# Fitting a nanobody to an acidic and aromatic surface of threonine dehydratase

The site on this threonine dehydratase from Bacillaceae posed a problem of mixed chemistry. Acidic side chains lay along an N-terminal segment and at the start of a helical stretch, which went on to present a glutamine, a tryptophan and an arginine. A binder had to cover the nonpolar surface while leaving each charged or polar group either a partner or access to water.

The target sequence, possibly a single domain of the enzyme, was: MDFELEALDSESPVVVTIDPENGIYTIRKSDTSGEVFNTAEELHAWYKTHLNPMLFSSQTEYAQGLAWMENIIAREL

The starting nanobody was: QLQLVESGGGLVQAGGSMRLSCAASRNIEDYLMGWHRQAPGKQRELVAKIIVDVPEYADSVKGRFTISRDNTKNTVYLQMNSLKVEDTAVYYCAAGKSLPSFDYWGQGTQVTVSS

Backbone model:
């Protein structure tokens, strides 16, 4: 699933990709090449520590992205 | 592909309650699920959406409507309480594989709120 989160400090969304079937875990910002992770757990940890929810227009969509990552991590255990 | 069929619409008096159901043709656990509505002469608008167990509501329905899902029945619900005439619309179930986008749509169910 892809998550497009509208950031208050950018005109382009932050795009989070979580594709466990293909092993793809990425976060892309509008003006950077983005971050690539090996696991949902690594992406989840980075998301929580580097993406401040107050910088996004929808804290609920931020929380929805977080819940999706936690659901994937829980199923992999 | 994913098929969605809405049910539960009809006529209800203002202040009343109604529950809409959306039956999916497959497991919906990995989908963004949502309800939209379109009133006569208006653009279709998001009413509620849910990923896993985290819902989000339009301001106009917050506190009155509840979106929920039952993955074992492949079904999404919209519980509508304290209905207003302004809630009169065709209600559409929708699903997507990309937040905030919806790719699959049901046929719609009419909800009419009379005073």
């Amino acid at each position: 699933m892809d998550f497009e989160l509208e950031a208050l400090d950018s005109e382009s969304p932050v795009v989070v990709t979580i594709d466990p079937e293909n092993g793809i875990y990425t976060i892309r910002k509008s003006d950077t090449s983005g971050e690539v992770f090996n696991t949902a757990e690594e992406l989840h940890a980075w998301y929580k520590t580097h993406l401040n929810p107050m910088l996004f227009s929808s804290q609920t969509e931020y929380a929805q992205g977080l819940a999706w990552m936690e659901n994937i991590i829980a199923r992999e255990l | 592909q994913l098929q969605l069929v809405e049910s539960g619409g009809g006529l209800v008096q203002a202040g009343g309650s109604m529950r809409l159901s959306c039956a999916a043709s497959r497991n919906i656990e990995d989908y963004l699920m949502g309800w939209h509505r379109q009133a006569p002469g208006k653009q279709r608008e998001l009413v509620a959406k849910i990923i896993v167990d985290v819902p989000e509501y339009a301001d106009s329905v917050k506190g009155r409507f509840t979106i929920s899902r039952d993955n074992t029945k492949n079904t999404v619900y919209l519980q509508m309480n304290s209905l207003k005439v302004e809630d009169t619309a065709v209600y559409y179930c929708a699903a997507g594989k990309s937040l905030p986008s919806f790719d699959y749509w049901g046929q719609g169910t009419q909800v009419t709120v009379s005073s």

Residues are numbered sequentially along each chain, not by an antibody scheme. Nothing was measured: the structures were computed, and each outcome reflects how a model rated that variant's predicted interface. Every round made one change in the nanobody's binding loops (CDR1 to CDR3) and compared it with the reference, the best design up to that point.

## Round 1: E56D

In CDR2, E56 hydrogen-bonded to the target's S58 and rested against T60, with its negative charge close to that of the target's E61. Shortening it to aspartate made the modelled interaction much stronger, and this variant became the reference. D56 kept the T60 contact, lost the hydrogen bond and remained near E61. A shorter side chain may have fitted more easily here, although the contacts did not explain so large a gain.

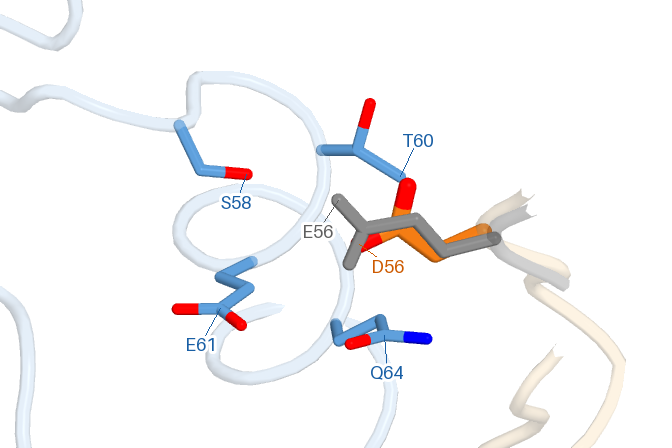
E56D, with the old side chain in gray, the new one in orange and target residues S58, T60, E61 and Q64 in blue. The close-ups each come from a single predicted structure, whose polar contacts are dashed; the text counts only contacts that most of the models share.

## Round 2: P55S

The neighbouring P55, which only grazed the target's T60 and Q64, became serine. The variant was far inferior by the score and was discarded. Serine made the same marginal contacts, while the binder's S98 lost its packing against the target's D2. Proline restricts backbone rotation, so it probably helped hold CDR2 in shape.

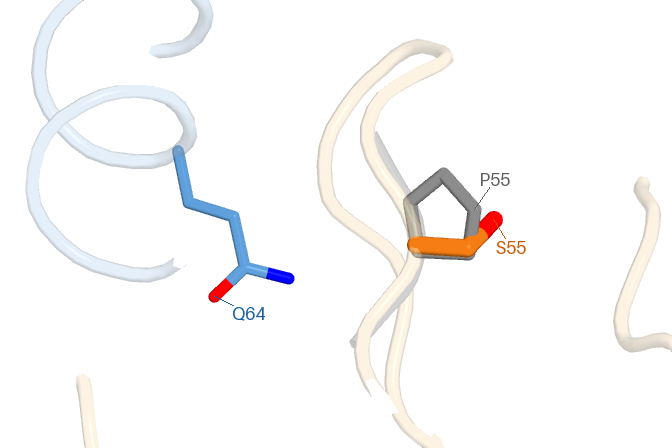
P55S beside target residue Q64.

## Round 3: G96S

Serine replaced G96, a CDR3 residue in faint contact with the target's M1. A much weaker binder was predicted, and glycine stayed. The variant could not be placed reliably on the target. The loop may have needed a backbone geometry or a tight clearance that glycine allows.

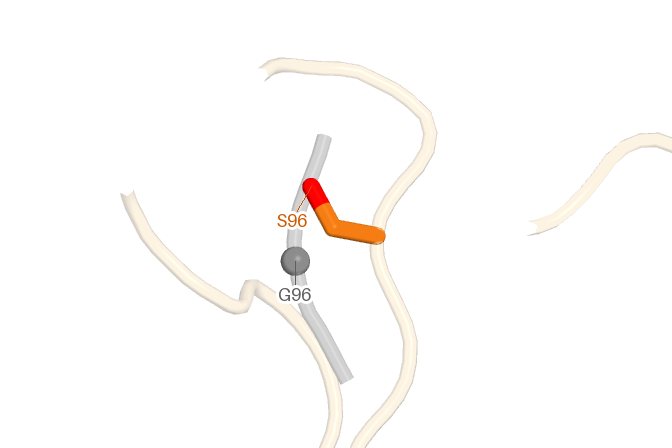
G96S, with no target residue near enough to be drawn.

## Round 4: L99N

L99 in CDR3 formed backbone-to-backbone hydrogen bonds with the target's D2 and E4 and lay against F3 and E61. With asparagine in its place, the modelled interaction got weaker, so leucine was retained. N99 preserved the backbone pairing and the F3 contact, and added hydrogen bonds to E61 and the backbone of E4. Its loop neighbours also gained contacts, but the binder's D30 and V52 came away from the target's W68. The new polar bonds apparently did not repay the lost packing.

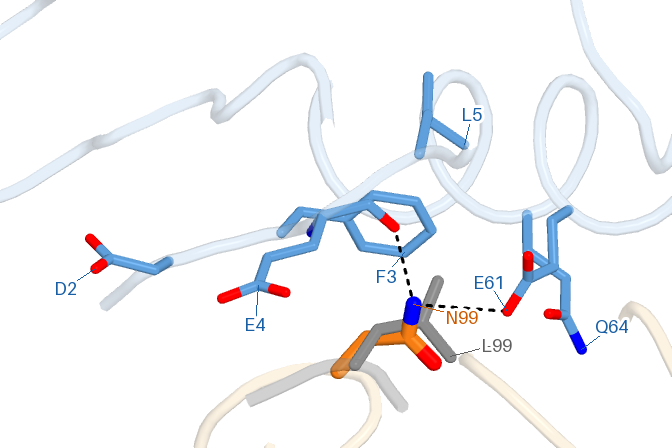
L99N among target residues D2, F3, E4, L5, E61 and Q64.

## Round 5: P100K

Lysine was substituted for P100, which scarcely reached the target's E4 and E61. This change was rejected as far inferior by the score. K100 leaned on E4 without forming a salt bridge, and the binder's L99 reached the target's Q64. However, the binder's K49 lost packing against E61, as did D30 and V52 against the target's W68. Removing the rigid proline may have shifted how the whole nanobody sat.

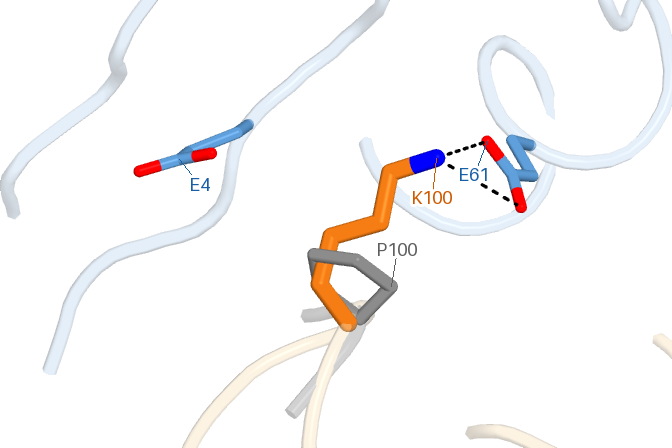
P100K with target residues E4 and E61.

## Round 6: D30I

In CDR1, D30 lay against the target's W68 and formed a salt bridge with R75. Its isoleucine variant was expected to be a far weaker binder and was dropped. No dependable model of the complex emerged. Isoleucine could in principle cover a tryptophan ring, but it cannot pair with arginine, which suggested that the charge mattered.

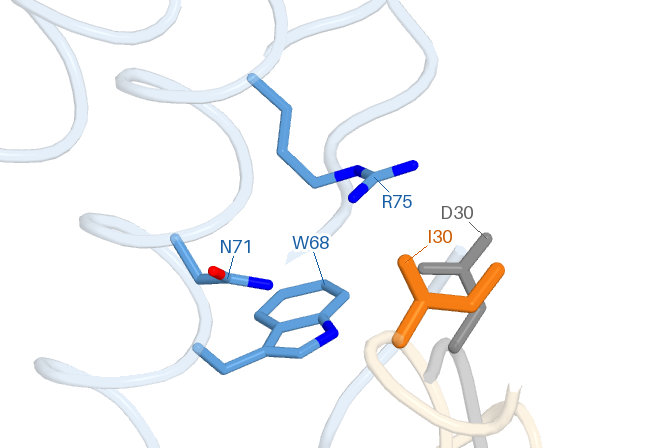
D30I with target residues W68, N71 and R75.

## Round 7: V52W

V52 in CDR2, nestled against the target's W68 and N71, was enlarged to tryptophan. The modelled interaction weakened sharply, leaving the reference unchanged. The binding orientation became uncertain, plausibly because an indole ring could not fit where the compact valine had met the helix.

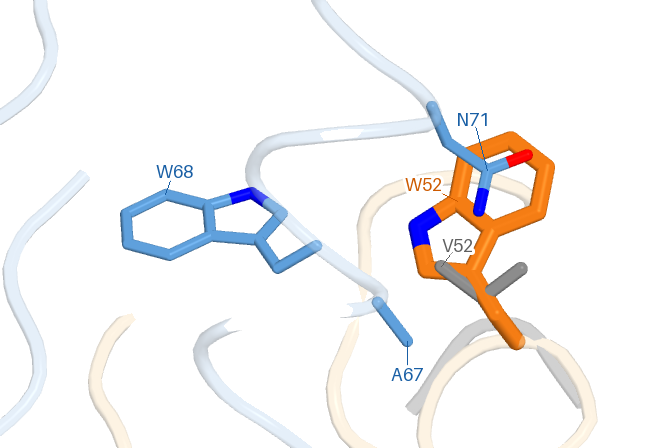
V52W with target residues A67, W68 and N71.

## Round 8: I51V

In the reference, I51 of CDR2 contacted the target's F3, Q64 and W68. Valine, one carbon smaller, proved superior by the score and was carried forward with E56D. V51 touched the target's M1 and Q64. Elsewhere, the binder's E29 gained a salt bridge to the target's R75, while S98 drew back from the target's D2. The smaller side chain may have let the nanobody settle into a position that suited CDR1.

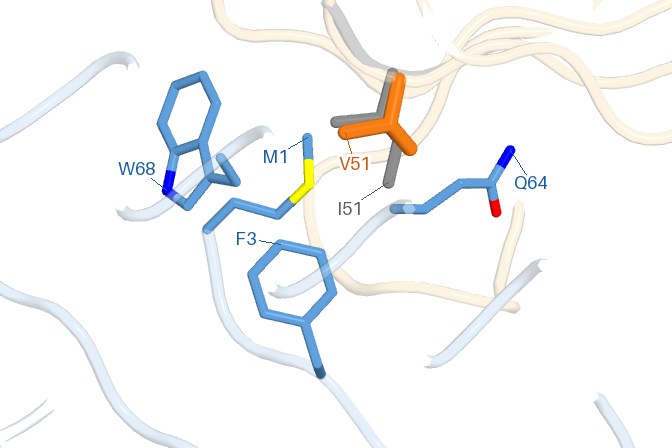
I51V among target residues M1, F3, Q64 and W68.

## Round 9: S98K

S98 in CDR3, now only brushing the target's M1, D2 and E4, was changed to lysine. The result was expected to be a stronger binder and became the reference. K98 lay along D2 and E4 and formed a salt bridge with E4. Fuller packing against this segment could account for the gain, and the charge pair was not necessarily responsible.

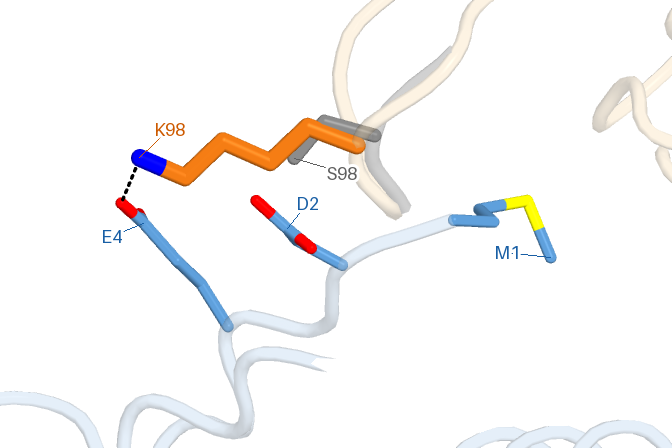
S98K with target residues M1, D2 and E4.

## Round 10: V54Q

V54 in CDR2 engaged the target's Q64 through both packing and a backbone hydrogen bond. When glutamine replaced it, the modelled interaction became much weaker, and valine was kept. The complex was too uncertain for contacts to be assigned. A longer, polar side chain may have disturbed the close approach that the backbone bond required.

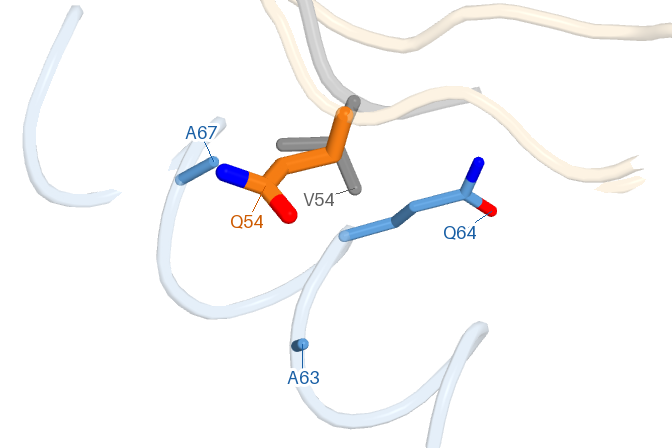
V54Q with target residues A63, Q64 and A67.

## Round 11: V52E

Glutamate was tried in place of V52, which by now touched the target's A67, W68 and N71. By the score the variant was far inferior, and it was set aside. E52 kept those contacts and added a hydrogen bond to N71, while the binder's V51 lost touch with the target's M1. The likely cost was stripping water from a carboxylate beside a largely nonpolar patch. Together with V52W, this pointed to a need for a small hydrophobic residue.

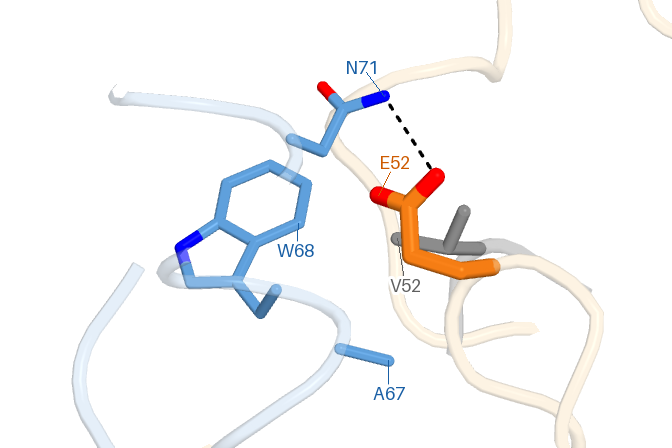
V52E with target residues A67, W68 and N71.

## Round 12: I50T

I50 in CDR2, at the fringe of the target's Q64, became threonine. The modelled interaction was essentially unchanged, and the reference stood. T50 was just as peripheral, so exchanging one beta-branched residue for another probably mattered little to the interface.

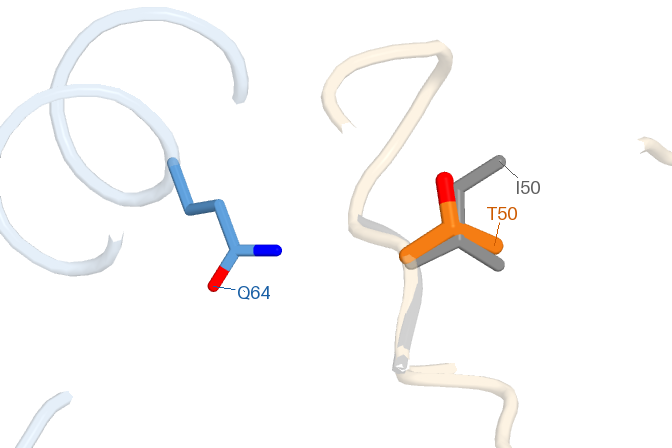
I50T beside target residue Q64.

## Round 13: D56F

Phenylalanine replaced D56, which rested on the target's T60 near the like charge of E61. The prediction was for a far weaker binder, so aspartate remained. The variant found no well-defined position on the target. Any relief of charge repulsion was presumably outweighed by bulk, consistent with the earlier preference for aspartate over glutamate.

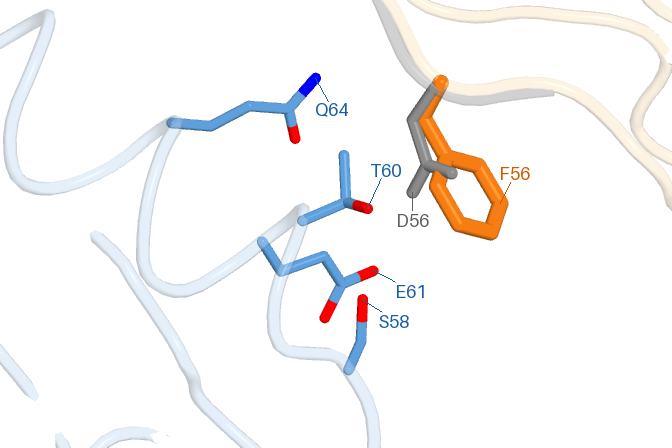
D56F laid onto the earlier design's pose, with target residues S58, T60, E61 and Q64.

## Round 14: G96Y

G96, still only skimming the target's M1, was changed to tyrosine. The modelled interaction got far weaker, and the change was not kept. As with serine, there was no trustworthy arrangement of the complex. That both a small and a large side chain fared so poorly suggested a need for glycine itself.

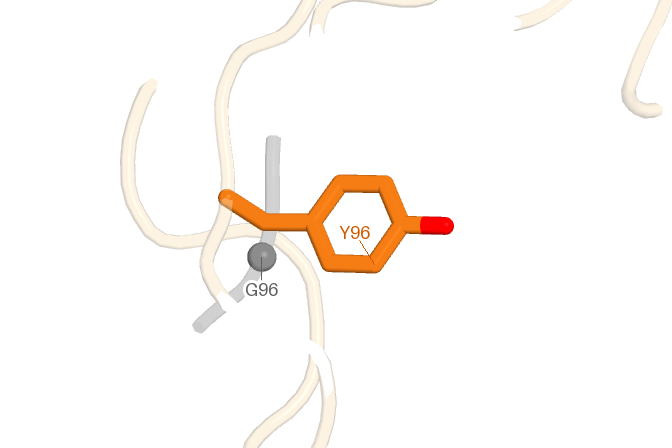
G96Y, with no target residue close enough to appear.

## Round 15: V51Q

V51 sat against the target's M1 and Q64. A glutamine at this position was greatly inferior by the score, and valine stayed. The nanobody's placement was no longer reliable. Glutamine is both longer and more polar, and either property might have upset a position that had favored valine over isoleucine.

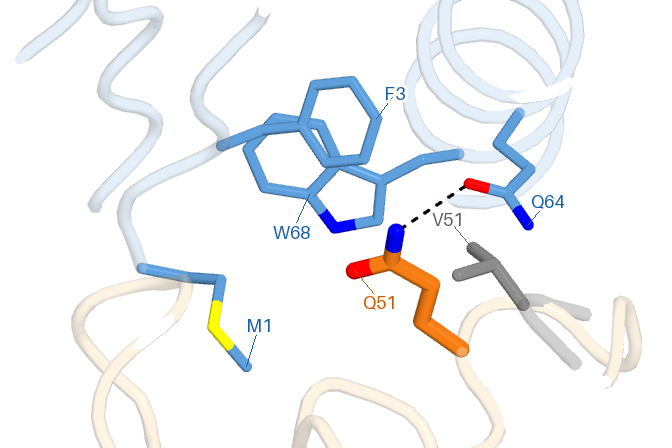
V51Q among target residues M1, F3, Q64 and W68.

## Round 16: L99N

Asparagine again replaced L99, this time alongside V51 and K98. The leucine had retained its backbone pairing with the target's D2 and E4 and its contacts with F3 and E61. The variant was expected to bind much more weakly and was rejected. N99 kept the pairing and the F3 contact and added a bond to the E4 backbone, but did not engage E61. The binder's V51 moved from the target's M1 to F3, and E29 gained packing against the target's R75. Once more, D30 and V52 parted from the target's W68, suggesting that leucine helped seat the other loops.

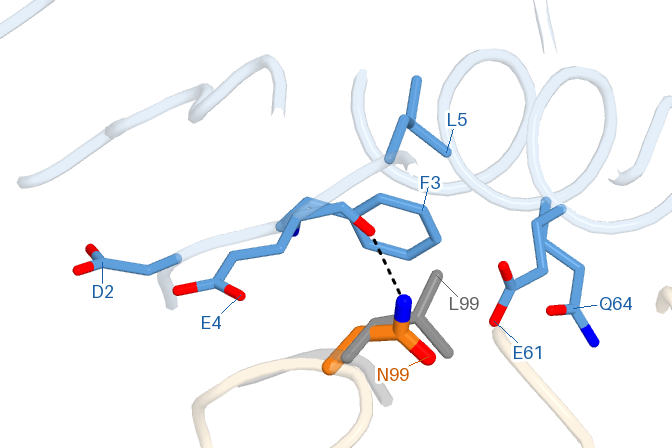
L99N with target residues D2, F3, E4, L5, E61 and Q64.

## Round 17: K98V

K98, which lay along the target's D2 and E4 and formed a salt bridge with the latter, was changed to valine. The two designs were about level by the score, so lysine was retained. V98 preserved the packing without the salt bridge, implying that contact with this segment mattered more than positive charge.

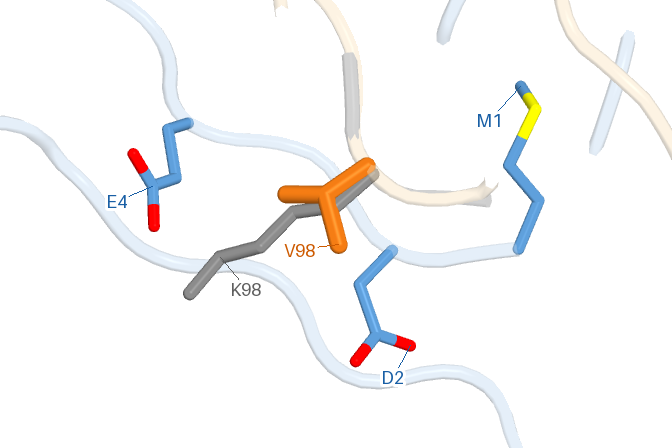
K98V with target residues M1, D2 and E4.

## The design with I51V, E56D and S98K

The best design overall combined I51V, E56D and S98K. It had a confidently predicted interface and was expected to be a far stronger binder than the starting nanobody.

Its sequence was: QLQLVESGGGLVQAGGSMRLSCAASRNIEDYLMGWHRQAPGKQRELVAKIVVDVPDYADSVKGRFTISRDNTKNTVYLQMNSLKVEDTAVYYCAAGKKLPSFDYWGQGTQVTVSS

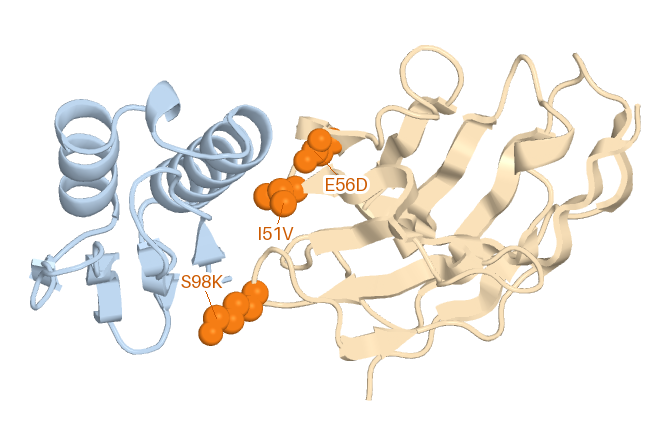
The final complex, with the target in pale blue, the binder in pale orange and the side chains changed by I51V, E56D and S98K as orange spheres.

## What this target wants from a binder

At the target's N-terminal segment, the predictions favored a CDR3 whose backbone paired with D2 and E4 through binder positions 97 and 99. They preferred leucine at 99 against the target's F3 and E61, and a side chain at 98 able to pack along the segment, whether lysine or valine.

Along the helical surface, they favored compact nonpolar side chains at binder positions 51, 52 and 54, covering the target's Q64, A67, W68 and N71. Charge pairs flanked this patch, with the binder's E29 and D30 meeting the target's R75 and the binder's K49, never varied, meeting E61. The short aspartate was the preferred residue at binder position 56.

The predictions argued against bulk at binder positions 52 and 56, long polar side chains in place of the three valines, and loss of the acid at 30. They also favored preserving the binder's P55, G96 and P100, which hardly met the target but probably shaped the loops, and avoiding the exchange of nonpolar side chains at 52 and 99 for extra hydrogen bonds.